# Substitutions in a minibinder against Listeria welshimeri lwe1035

The target is the UPF0223 protein lwe1035 from Listeria welshimeri serovar 6b.

Target sequence: MEYSYPLNPDWTTEEMTIVVQFLEAIERAYEKGIDTVELKDKYKEFKQVVPAKGEEKRIGIDFEKASGYSAYKVMQLVKNATTSKIKMQP

Starting binder: NSEEETEEEKRRRVEEVQRVASKVRQVRRTPLREGVDKMPEKMPEMYEALKKAGHPEELKKFAREHLKHILKAGGSEKSQKLIKKYIRLAQ

The predicted pose of the binder on its target:
């Protein structure tokens, strides 16, 4: 399925790639799974670009509308994870 | 060097990032088995998106890192050879 990433035109190219890398980490969590440390690192970088909780929520909602993947649910699982890999259930 | 980007320039830059990111996603999701290998079609599309964006260092690094992850997934010898070629082109 083709969909766009929710990108802000005011970000630099580097900031845009950081946000895309986080959203791709969410995709990987649903698809084949992703290393827990890698996902946490991508989220940390994402929060440097998007520190405001309201904007983070809006990006997650827009991304879920487009992709069907919930960044919120993935990050809730990461918060409580004791495993080395994050894999979301269908 | 883009201290005063117009709104149109910002929108075009978003579109360029979006195209590269979309093509990287398509490559990641491409079956790598012989007999269903779409890599000969998808890799040129990704490279054309980078070329249209002017090969900015950030997008080249982004594509290269993702291609390295895809290469680790394995696949046919043909697909691996193509991925390695495009990793070099994205340097």
């Amino acid at each position: 399925m083709e969909y766009s990433y929710p990108l802000n035109p005011d970000w630099t190219t580097e900031e845009m790639t950081i946000v895309v890398q986080f959203l791709e980490a969410i995709e990987r969590a649903y698809e084949k799974g992703i290393d827990t440390v890698e996902l946490k690192d991508k989220y940390k970088e994402f929060k440097q670009v998007v520190p405001a909780k309201g904007e983070e929520k809006r990006i997650g909602i827009d991304f879920e509308k487009a992709s069907g993947y919930s960044a919120y649910k993935v990050m809730q699982l990461v918060k409580n994870a004791t495993t080395s890999k994050i894999k979301m259930q269908p | 060097n883009s201290e005063e980007e117009t709104e149109e320039e910002k929108r075009r830059r978003v579109e360029e990032v979006q195209r590269v990111a979309s093509k990287v996603r398509q490559v990641r999701r491409t079956p790598l088995r012989e007999g269903v290998d779409k890599m000969p079609e998808k890799m040129p599309e990704m490279y054309e998106a980078l070329k249209k964006a002017g090969h900015p260092e950030e997008l080249k690094k982004f594509a290269r890192e993702h291609l390295k992850h895809i290469l680790k997934a394995g696949g046919s010898e043909k697909s691996q050879k193509l991925i390695k070629k495009y990793i070099r082109l994205a340097q």

All structures and binding effects here are model predictions, so experiments could tell a different story.

## Arg28 to Gln and Phe62 to Leu

In the starting binder, our first baseline, Arg28 on helix 1 forms salt bridges with target Glu27 and Glu31. Binder Phe62 on helix 3 lies against target Thr17, Val20, Gln21 and Glu24.

Predicted binding is sharply reduced, and the mutant cannot be placed reliably on the target. Losing the charge, the aromatic ring or both could be responsible.

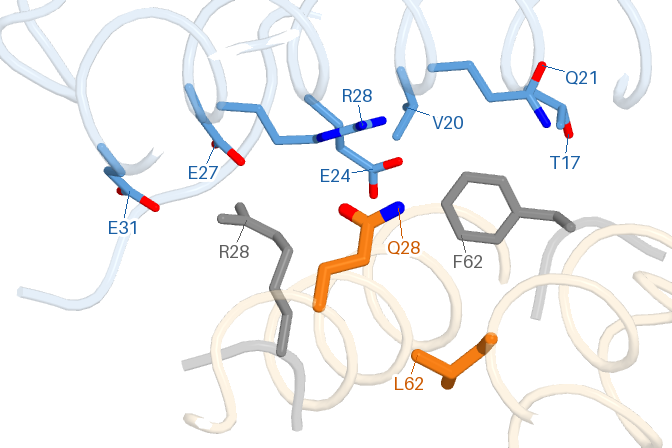
Arg28 to Gln and Phe62 to Leu, with old side chains gray, new ones orange, and target residues including Val20, Glu27 and Glu31 blue. Each close-up shows one of several predicted models, with close polar atoms joined by dashes; some don't hold up in repeat predictions, and the text doesn't count them.

## Gln18 to Asn and His66 to Met

Binder Gln18 on helix 1 touches target Ser4, Tyr5 and Leu7 and hydrogen bonds to the Tyr5 backbone. Binder His66 on helix 3 rests against target Glu24 and hydrogen bonds to it.

Predicted binding is essentially unchanged, so the baseline stays. The shorter Asn18 keeps the backbone bond but misses Leu7, and Met66 makes no lasting contact. Binder Arg13 gains a hydrogen bond to target Thr13, while binder Arg25 loses its packing against Tyr5. The losses seem minor or compensated.

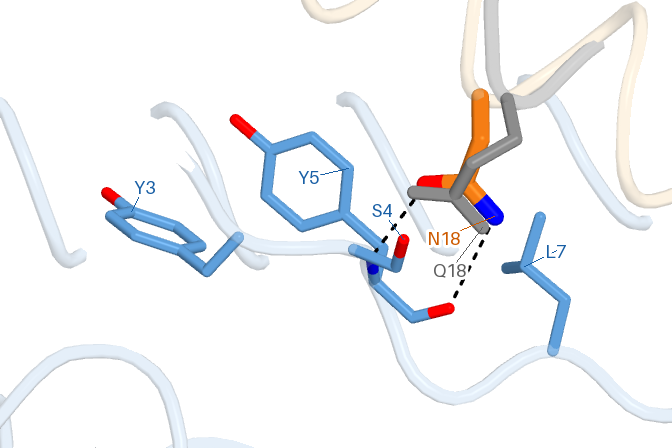
Gln18 to Asn beside target Tyr3, Ser4, Tyr5 and Leu7.

## Arg28 to His and Phe62 to Trp

These substitutions replace the binder arginine paired with target Glu27 and Glu31 and enlarge the ring over target Thr17 and Val20.

The mutant is a far poorer predicted binder, with no dependable bound structure. Histidine is shorter than arginine and mostly neutral, and tryptophan may be too bulky, but their effects cannot be separated.

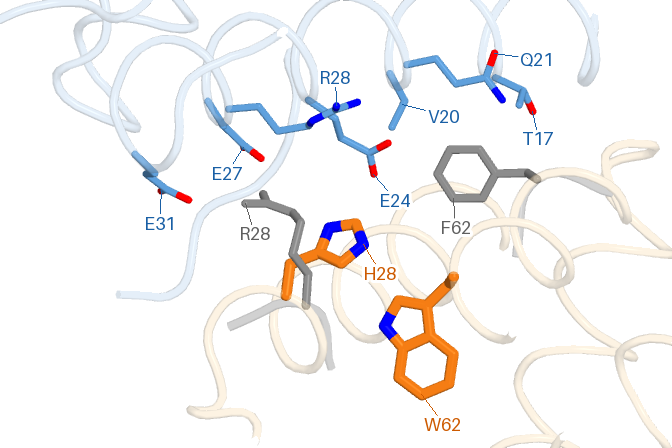
Arg28 to His and Phe62 to Trp near target Thr17, Val20, Glu27 and Glu31.

## Gly54 to Lys and His66 to Gly

Binder Gly54 sits in a loop without persistent target contact, while binder His66 hydrogen bonds to target Glu24.

The mutant roughly matches the baseline in silico and is not kept. Neither new residue engages the target, which again suggests that the histidine contributes little.

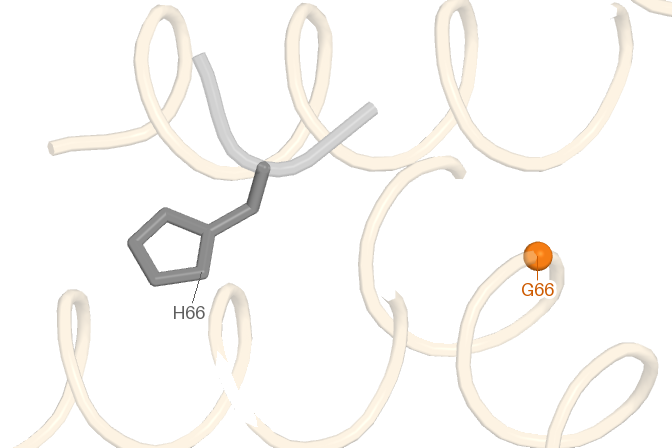
His66 to Gly, with the old binder overlaid on the new pose and no target residue close enough to show.

## Val17 to Ile and Phe62 to Asn

Binder Val17 on helix 1 meets the hydrophobic target residues Leu7 and Met16. Binder Phe62 covers target Thr17, Val20, Gln21 and Glu24.

This pair is predicted to weaken binding. Ile17 keeps the same partners, but Asn62 only grazes Gln21 and Glu24, and binder Arg25 loses its packing against target Tyr5. The likelier cause is that a small amide cannot cover the surface the ring does.

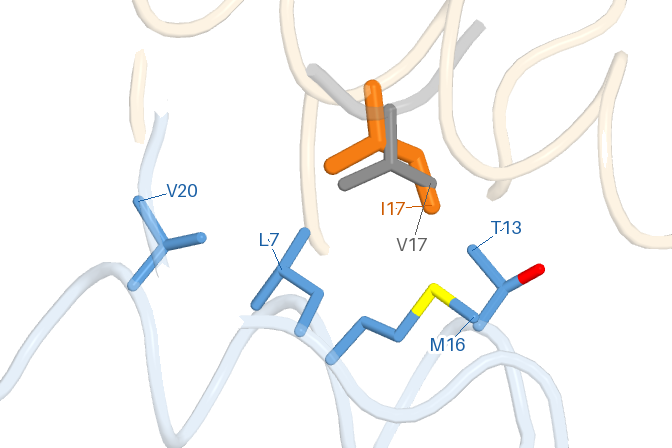
Val17 to Ile among target Leu7, Thr13, Met16 and Val20.

## Phe62 to Ala and His66 to Met

These binder residues lie a turn apart and both touch target Glu24, with Phe62 extending to target Thr17, Val20 and Gln21.

The mutant underperforms in silico. Ala62 only brushes Thr17, and Met66 has no stable partner. Since Met66 is tolerated alongside Asn18, the missing ring is the probable cause.

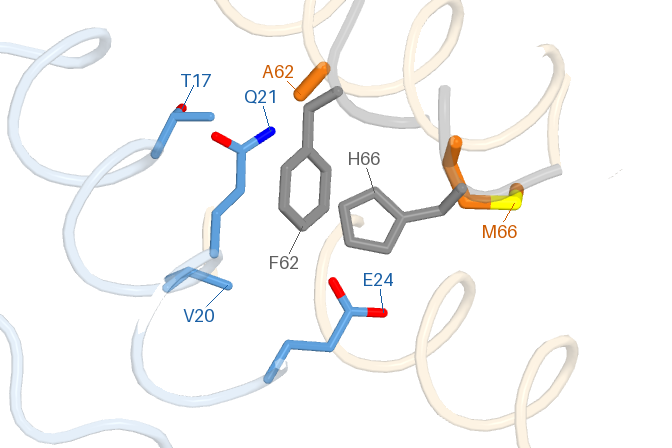
Phe62 to Ala and His66 to Met opposite target Thr17, Val20, Gln21 and Glu24.

## Arg13 to Pro and Arg29 to Lys

On helix 1, binder Arg13 hydrogen bonds to the backbone of target Pro9 and Trp11. Binder Arg29 touches and hydrogen bonds to target Tyr3 and forms a salt bridge with target Glu31.

Predicted binding is greatly reduced, and no trustworthy complex emerges. Proline lacks the backbone NH that a helix needs and may distort helix 1. Lysine keeps the charge but may not reproduce arginine's contacts.

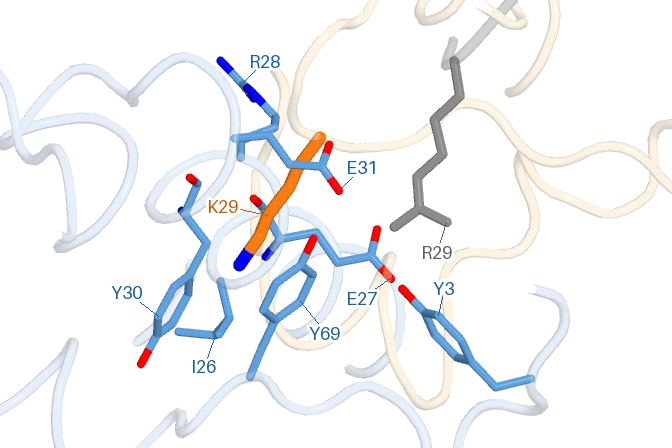
Arg29 to Lys, overlaid on the baseline pose, near target Tyr3, Glu31 and Tyr69.

## Ala21 to Leu and Arg28 to Lys

Binder Ala21 on helix 1 sits against target Tyr5, and binder Arg28 pairs with target Glu27 and Glu31.

This mutant falls far behind in silico, leaving its placement uncertain. Leucine may crowd a space that suits a methyl group, or lysine may bridge the glutamates less well than arginine's broad guanidinium group.

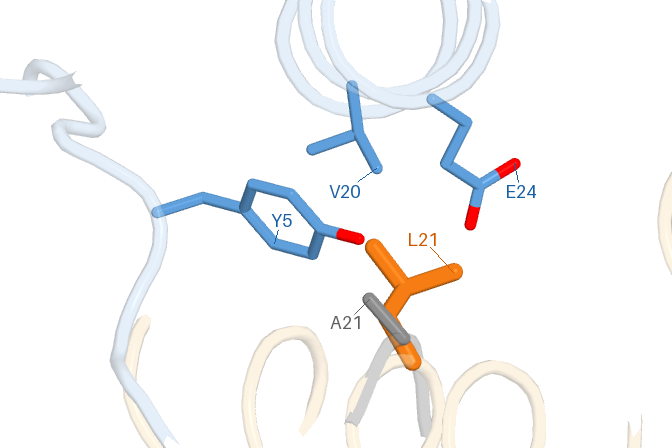
Ala21 to Leu beside target Tyr5, Val20 and Glu24.

## Val24 to Asn and His66 to Arg

Binder Val24 on helix 1 makes only glancing contact with target Glu24, the hydrogen bond partner of binder His66.

The result is a poorer predicted binder. Asn24 remains marginal, Arg66 forms no lasting salt bridge, and binder Arg25 loses its packing against target Tyr5. Similar losses are tolerated in the Asn18 mutant, so the contacts do not explain the drop. Asparagine may unsettle helix 1.

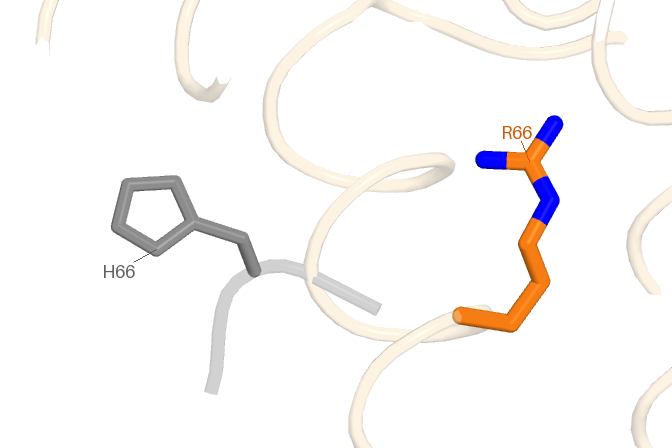
His66 to Arg, with the old binder overlaid on the new pose and no target residue within drawing range.

## Val14 to Tyr and Arg25 to Leu

On helix 1, binder Val14 nestles among target Leu7, Pro9 and Met16. Binder Arg25 forms a salt bridge with target Glu2, lies against target Tyr3 and Tyr5, and hydrogen bonds to Tyr5 and the Tyr3 backbone.

The pair is predicted to weaken binding severely, with no credible docking. Tyrosine may overfill the hydrophobic patch, and leucine cannot supply arginine's polar bonds.

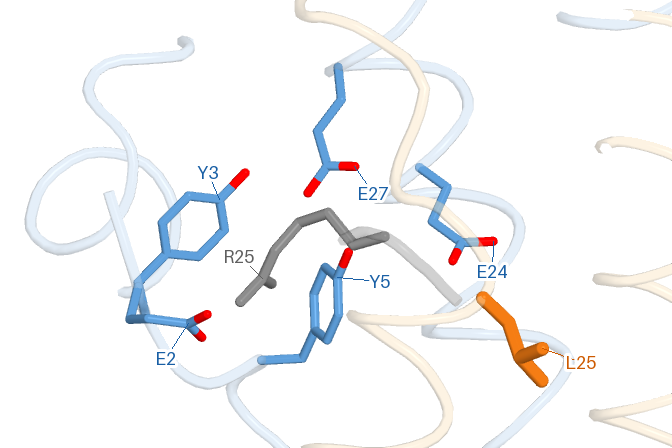
Arg25 to Leu, overlaid on the baseline pose, near target Glu2, Tyr3 and Tyr5.

## His66 to Ser and Ala90 to Leu

Binder His66 touches and hydrogen bonds to target Glu24, whereas binder Ala90 on helix 4 has no regular target contact.

Predicted binding is greatly improved, and this mutant becomes the baseline. Ser66 keeps the hydrogen bond, and Leu90 stays off the interface. Binder Arg28 gains a salt bridge to target Glu24, and binder His69 now touches and hydrogen bonds to target Arg28, although binder Arg29 loses its packing against target Tyr3.

A small polar residue may let the helices settle better around Glu24, or leucine may stabilize the binder's fold. Neither substitution can take the credit alone.

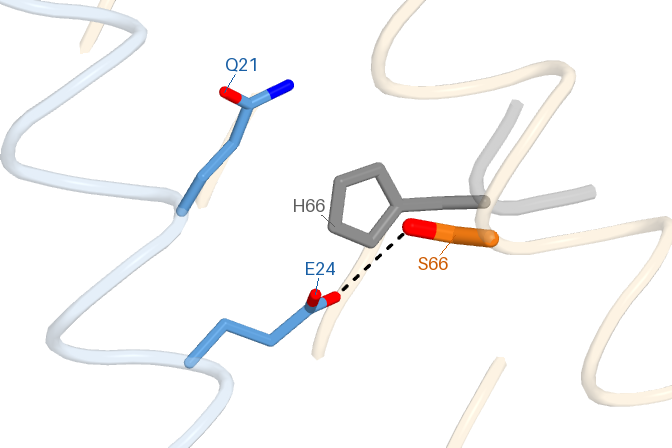
His66 to Ser beside target Gln21 and Glu24.

## Val14 to Asp and Arg29 to Asp

Binder Val14 contacts target Leu7, Pro9 and Met16, while binder Arg29 bonds to target Tyr3 and Glu31.

The mutant heavily underperforms the new baseline in silico and yields no reliable complex. Both changes look costly: one puts a charge in a hydrophobic patch, and the other turns attraction to Glu31 into likely repulsion.

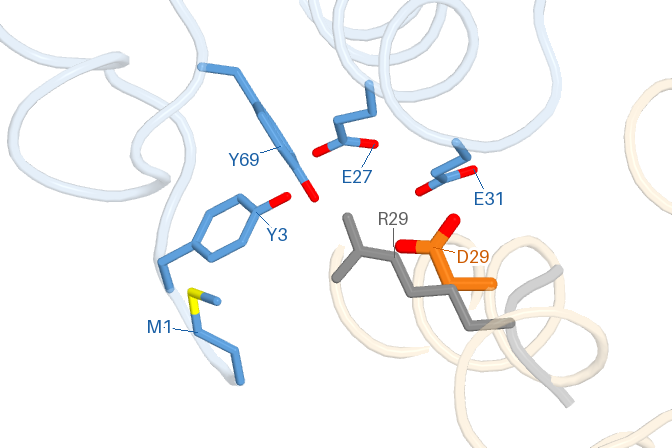
Arg29 to Asp, overlaid on the baseline pose, near target Tyr3, Glu27 and Glu31.

## Ser66 to Asn and His69 to Asn

On helix 3, binder Ser66 hydrogen bonds to target Glu24, and binder His69 touches and hydrogen bonds to target Arg28.

The pair is predicted to strengthen binding, and both substitutions join Leu90 in the baseline. Asn66 preserves the Glu24 bond, Asn69 only skims target Arg28 and Glu38, and binder Leu59 gains contact with target Thr17. Helix 3 may sit more snugly, though the contacts do not fully explain the gain.

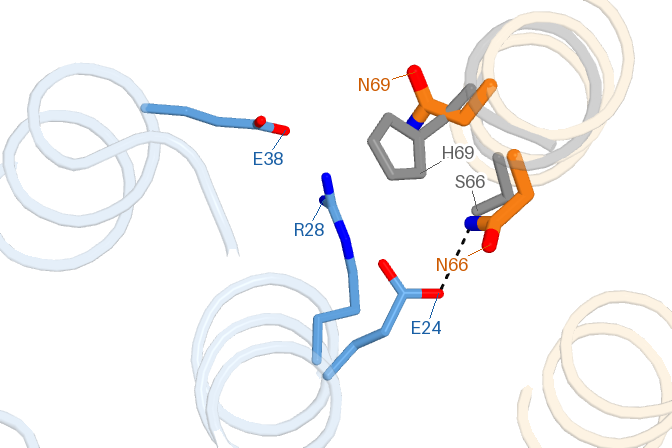
Ser66 to Asn and His69 to Asn near target Glu24, Arg28 and Glu38.

## Asn66 to Thr and Asn69 to Glu

Binder Asn66 hydrogen bonds to target Glu24, while binder Asn69 lies at the fringe of target Arg28 and Glu38.

Predicted binding is about the same, and the baseline is retained. Thr66 loses the bond, and Glu69 only brushes target Arg28. The hydrogen bond at position 66 therefore appears dispensable.

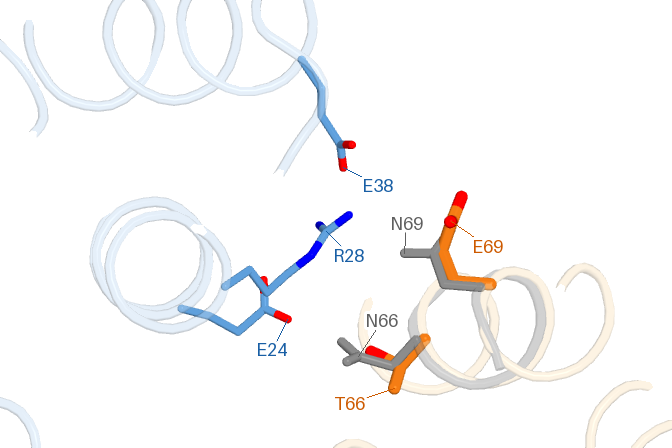
Asn66 to Thr and Asn69 to Glu near target Glu24, Arg28 and Glu38.

## Lys10 to Leu and Glu58 to Arg

Binder Lys10 on helix 1 leans on target Pro9 and forms a salt bridge with target Asp10. Binder Glu58 on helix 3 touches target Glu14 despite their like charges.

This is a much poorer predicted binder, without a well-defined bound position. Arginine might be expected to suit Glu14, so losing the Lys10 salt bridge is a plausible cause, but a poor fit for Arg58 cannot be excluded.

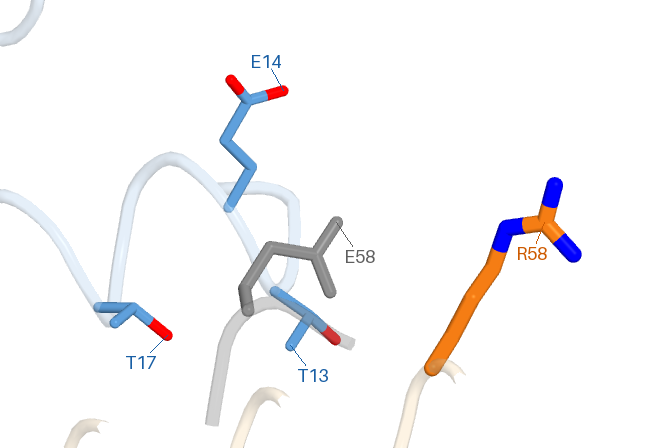
Glu58 to Arg, overlaid on the baseline pose, near target Thr13, Glu14 and Thr17.

## Arg13 to Glu and Glu58 to His

Binder Arg13 hydrogen bonds to the backbone of target Pro9 and Trp11 and, in this baseline, touches target Thr13 and Met16. Binder Glu58 abuts target Glu14.

Predicted binding is effectively unchanged, and the mutant is not carried forward. Glu13 retains just a slight contact with Met16, while His58 lies against target Glu14 and Thr17. Relieving the repulsion may offset the lost bonds, or Arg13 may matter little. Either fits the idea that proline here does harm beyond removing arginine.

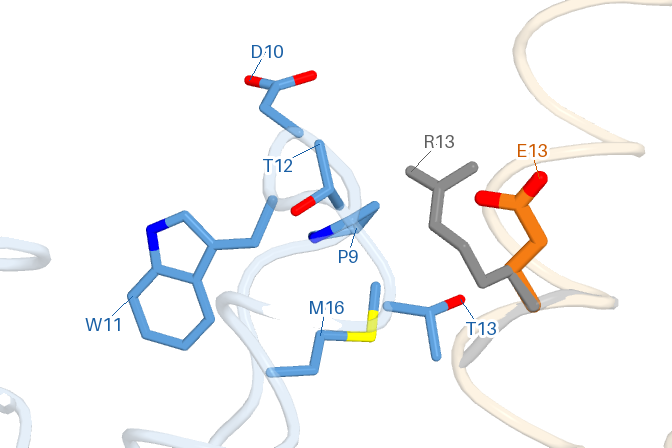
Arg13 to Glu beside target Pro9, Trp11, Thr13 and Met16.

## Lys61 to Ala and Asn66 to Gln

Binder Lys61 on helix 3 has no persistent target partner, and binder Asn66 hydrogen bonds to target Glu24.

Predicted binding is reduced. Gln66 keeps the bond and adds packing against Glu24, but binder Leu32 loses contact with target Lys32. The longer side chain may shift the binder, or Lys61 may help indirectly; the contacts leave this open.

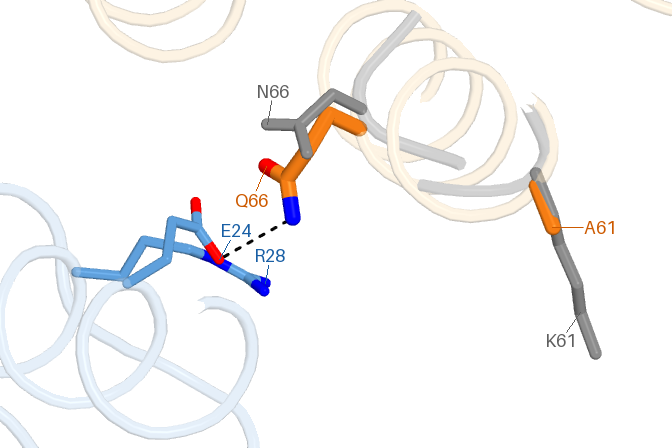
Lys61 to Ala and Asn66 to Gln with target Glu24 and Arg28.

## What this target wants from a binder

The best design carries His66 to Asn, His69 to Asn and Ala90 to Leu, and it is a far better predicted binder than the start, with a confidently modelled interface.

Final binder: NSEEETEEEKRRRVEEVQRVASKVRQVRRTPLREGVDKMPEKMPEMYEALKKAGHPEELKKFARENLKNILKAGGSEKSQKLIKKYIRLLQ

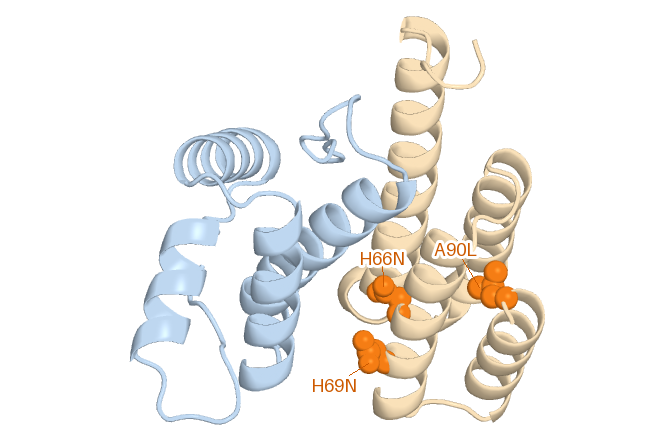
The final complex, with the target pale blue, the binder pale orange and side chains that differ from the start as orange spheres.

The predictions favor positive charges on binder helix 1 facing the target's acidic residues: Lys10 at Asp10, Arg25 at Glu2 and Glu27, Arg28 at Glu24, Glu27 and Glu31, and Arg29 at Glu31. Between them, they favor compact hydrophobic residues, with binder Val14 and Val17 on the target's Leu7, Pro9 and Met16 patch and binder Ala21 against target Tyr5 and Val20. An amide at binder position 18 reaches the target's Tyr5 backbone.

On binder helix 3, they favor Phe62 across target Thr17, Val20, Gln21 and Glu24, supported by binder Leu59. Every mutant that replaces Phe62 underperforms in silico. Both gains include a small polar residue at binder position 66, although its hydrogen bond seems optional.

Because the substitutions come in pairs, the warnings are inferences. The predictions argue against replacing binder Phe62, Lys10 or the arginines at 25, 28 and 29, adding bulk at 14 or 21, placing acids at 14 or 29, and putting proline in helix 1.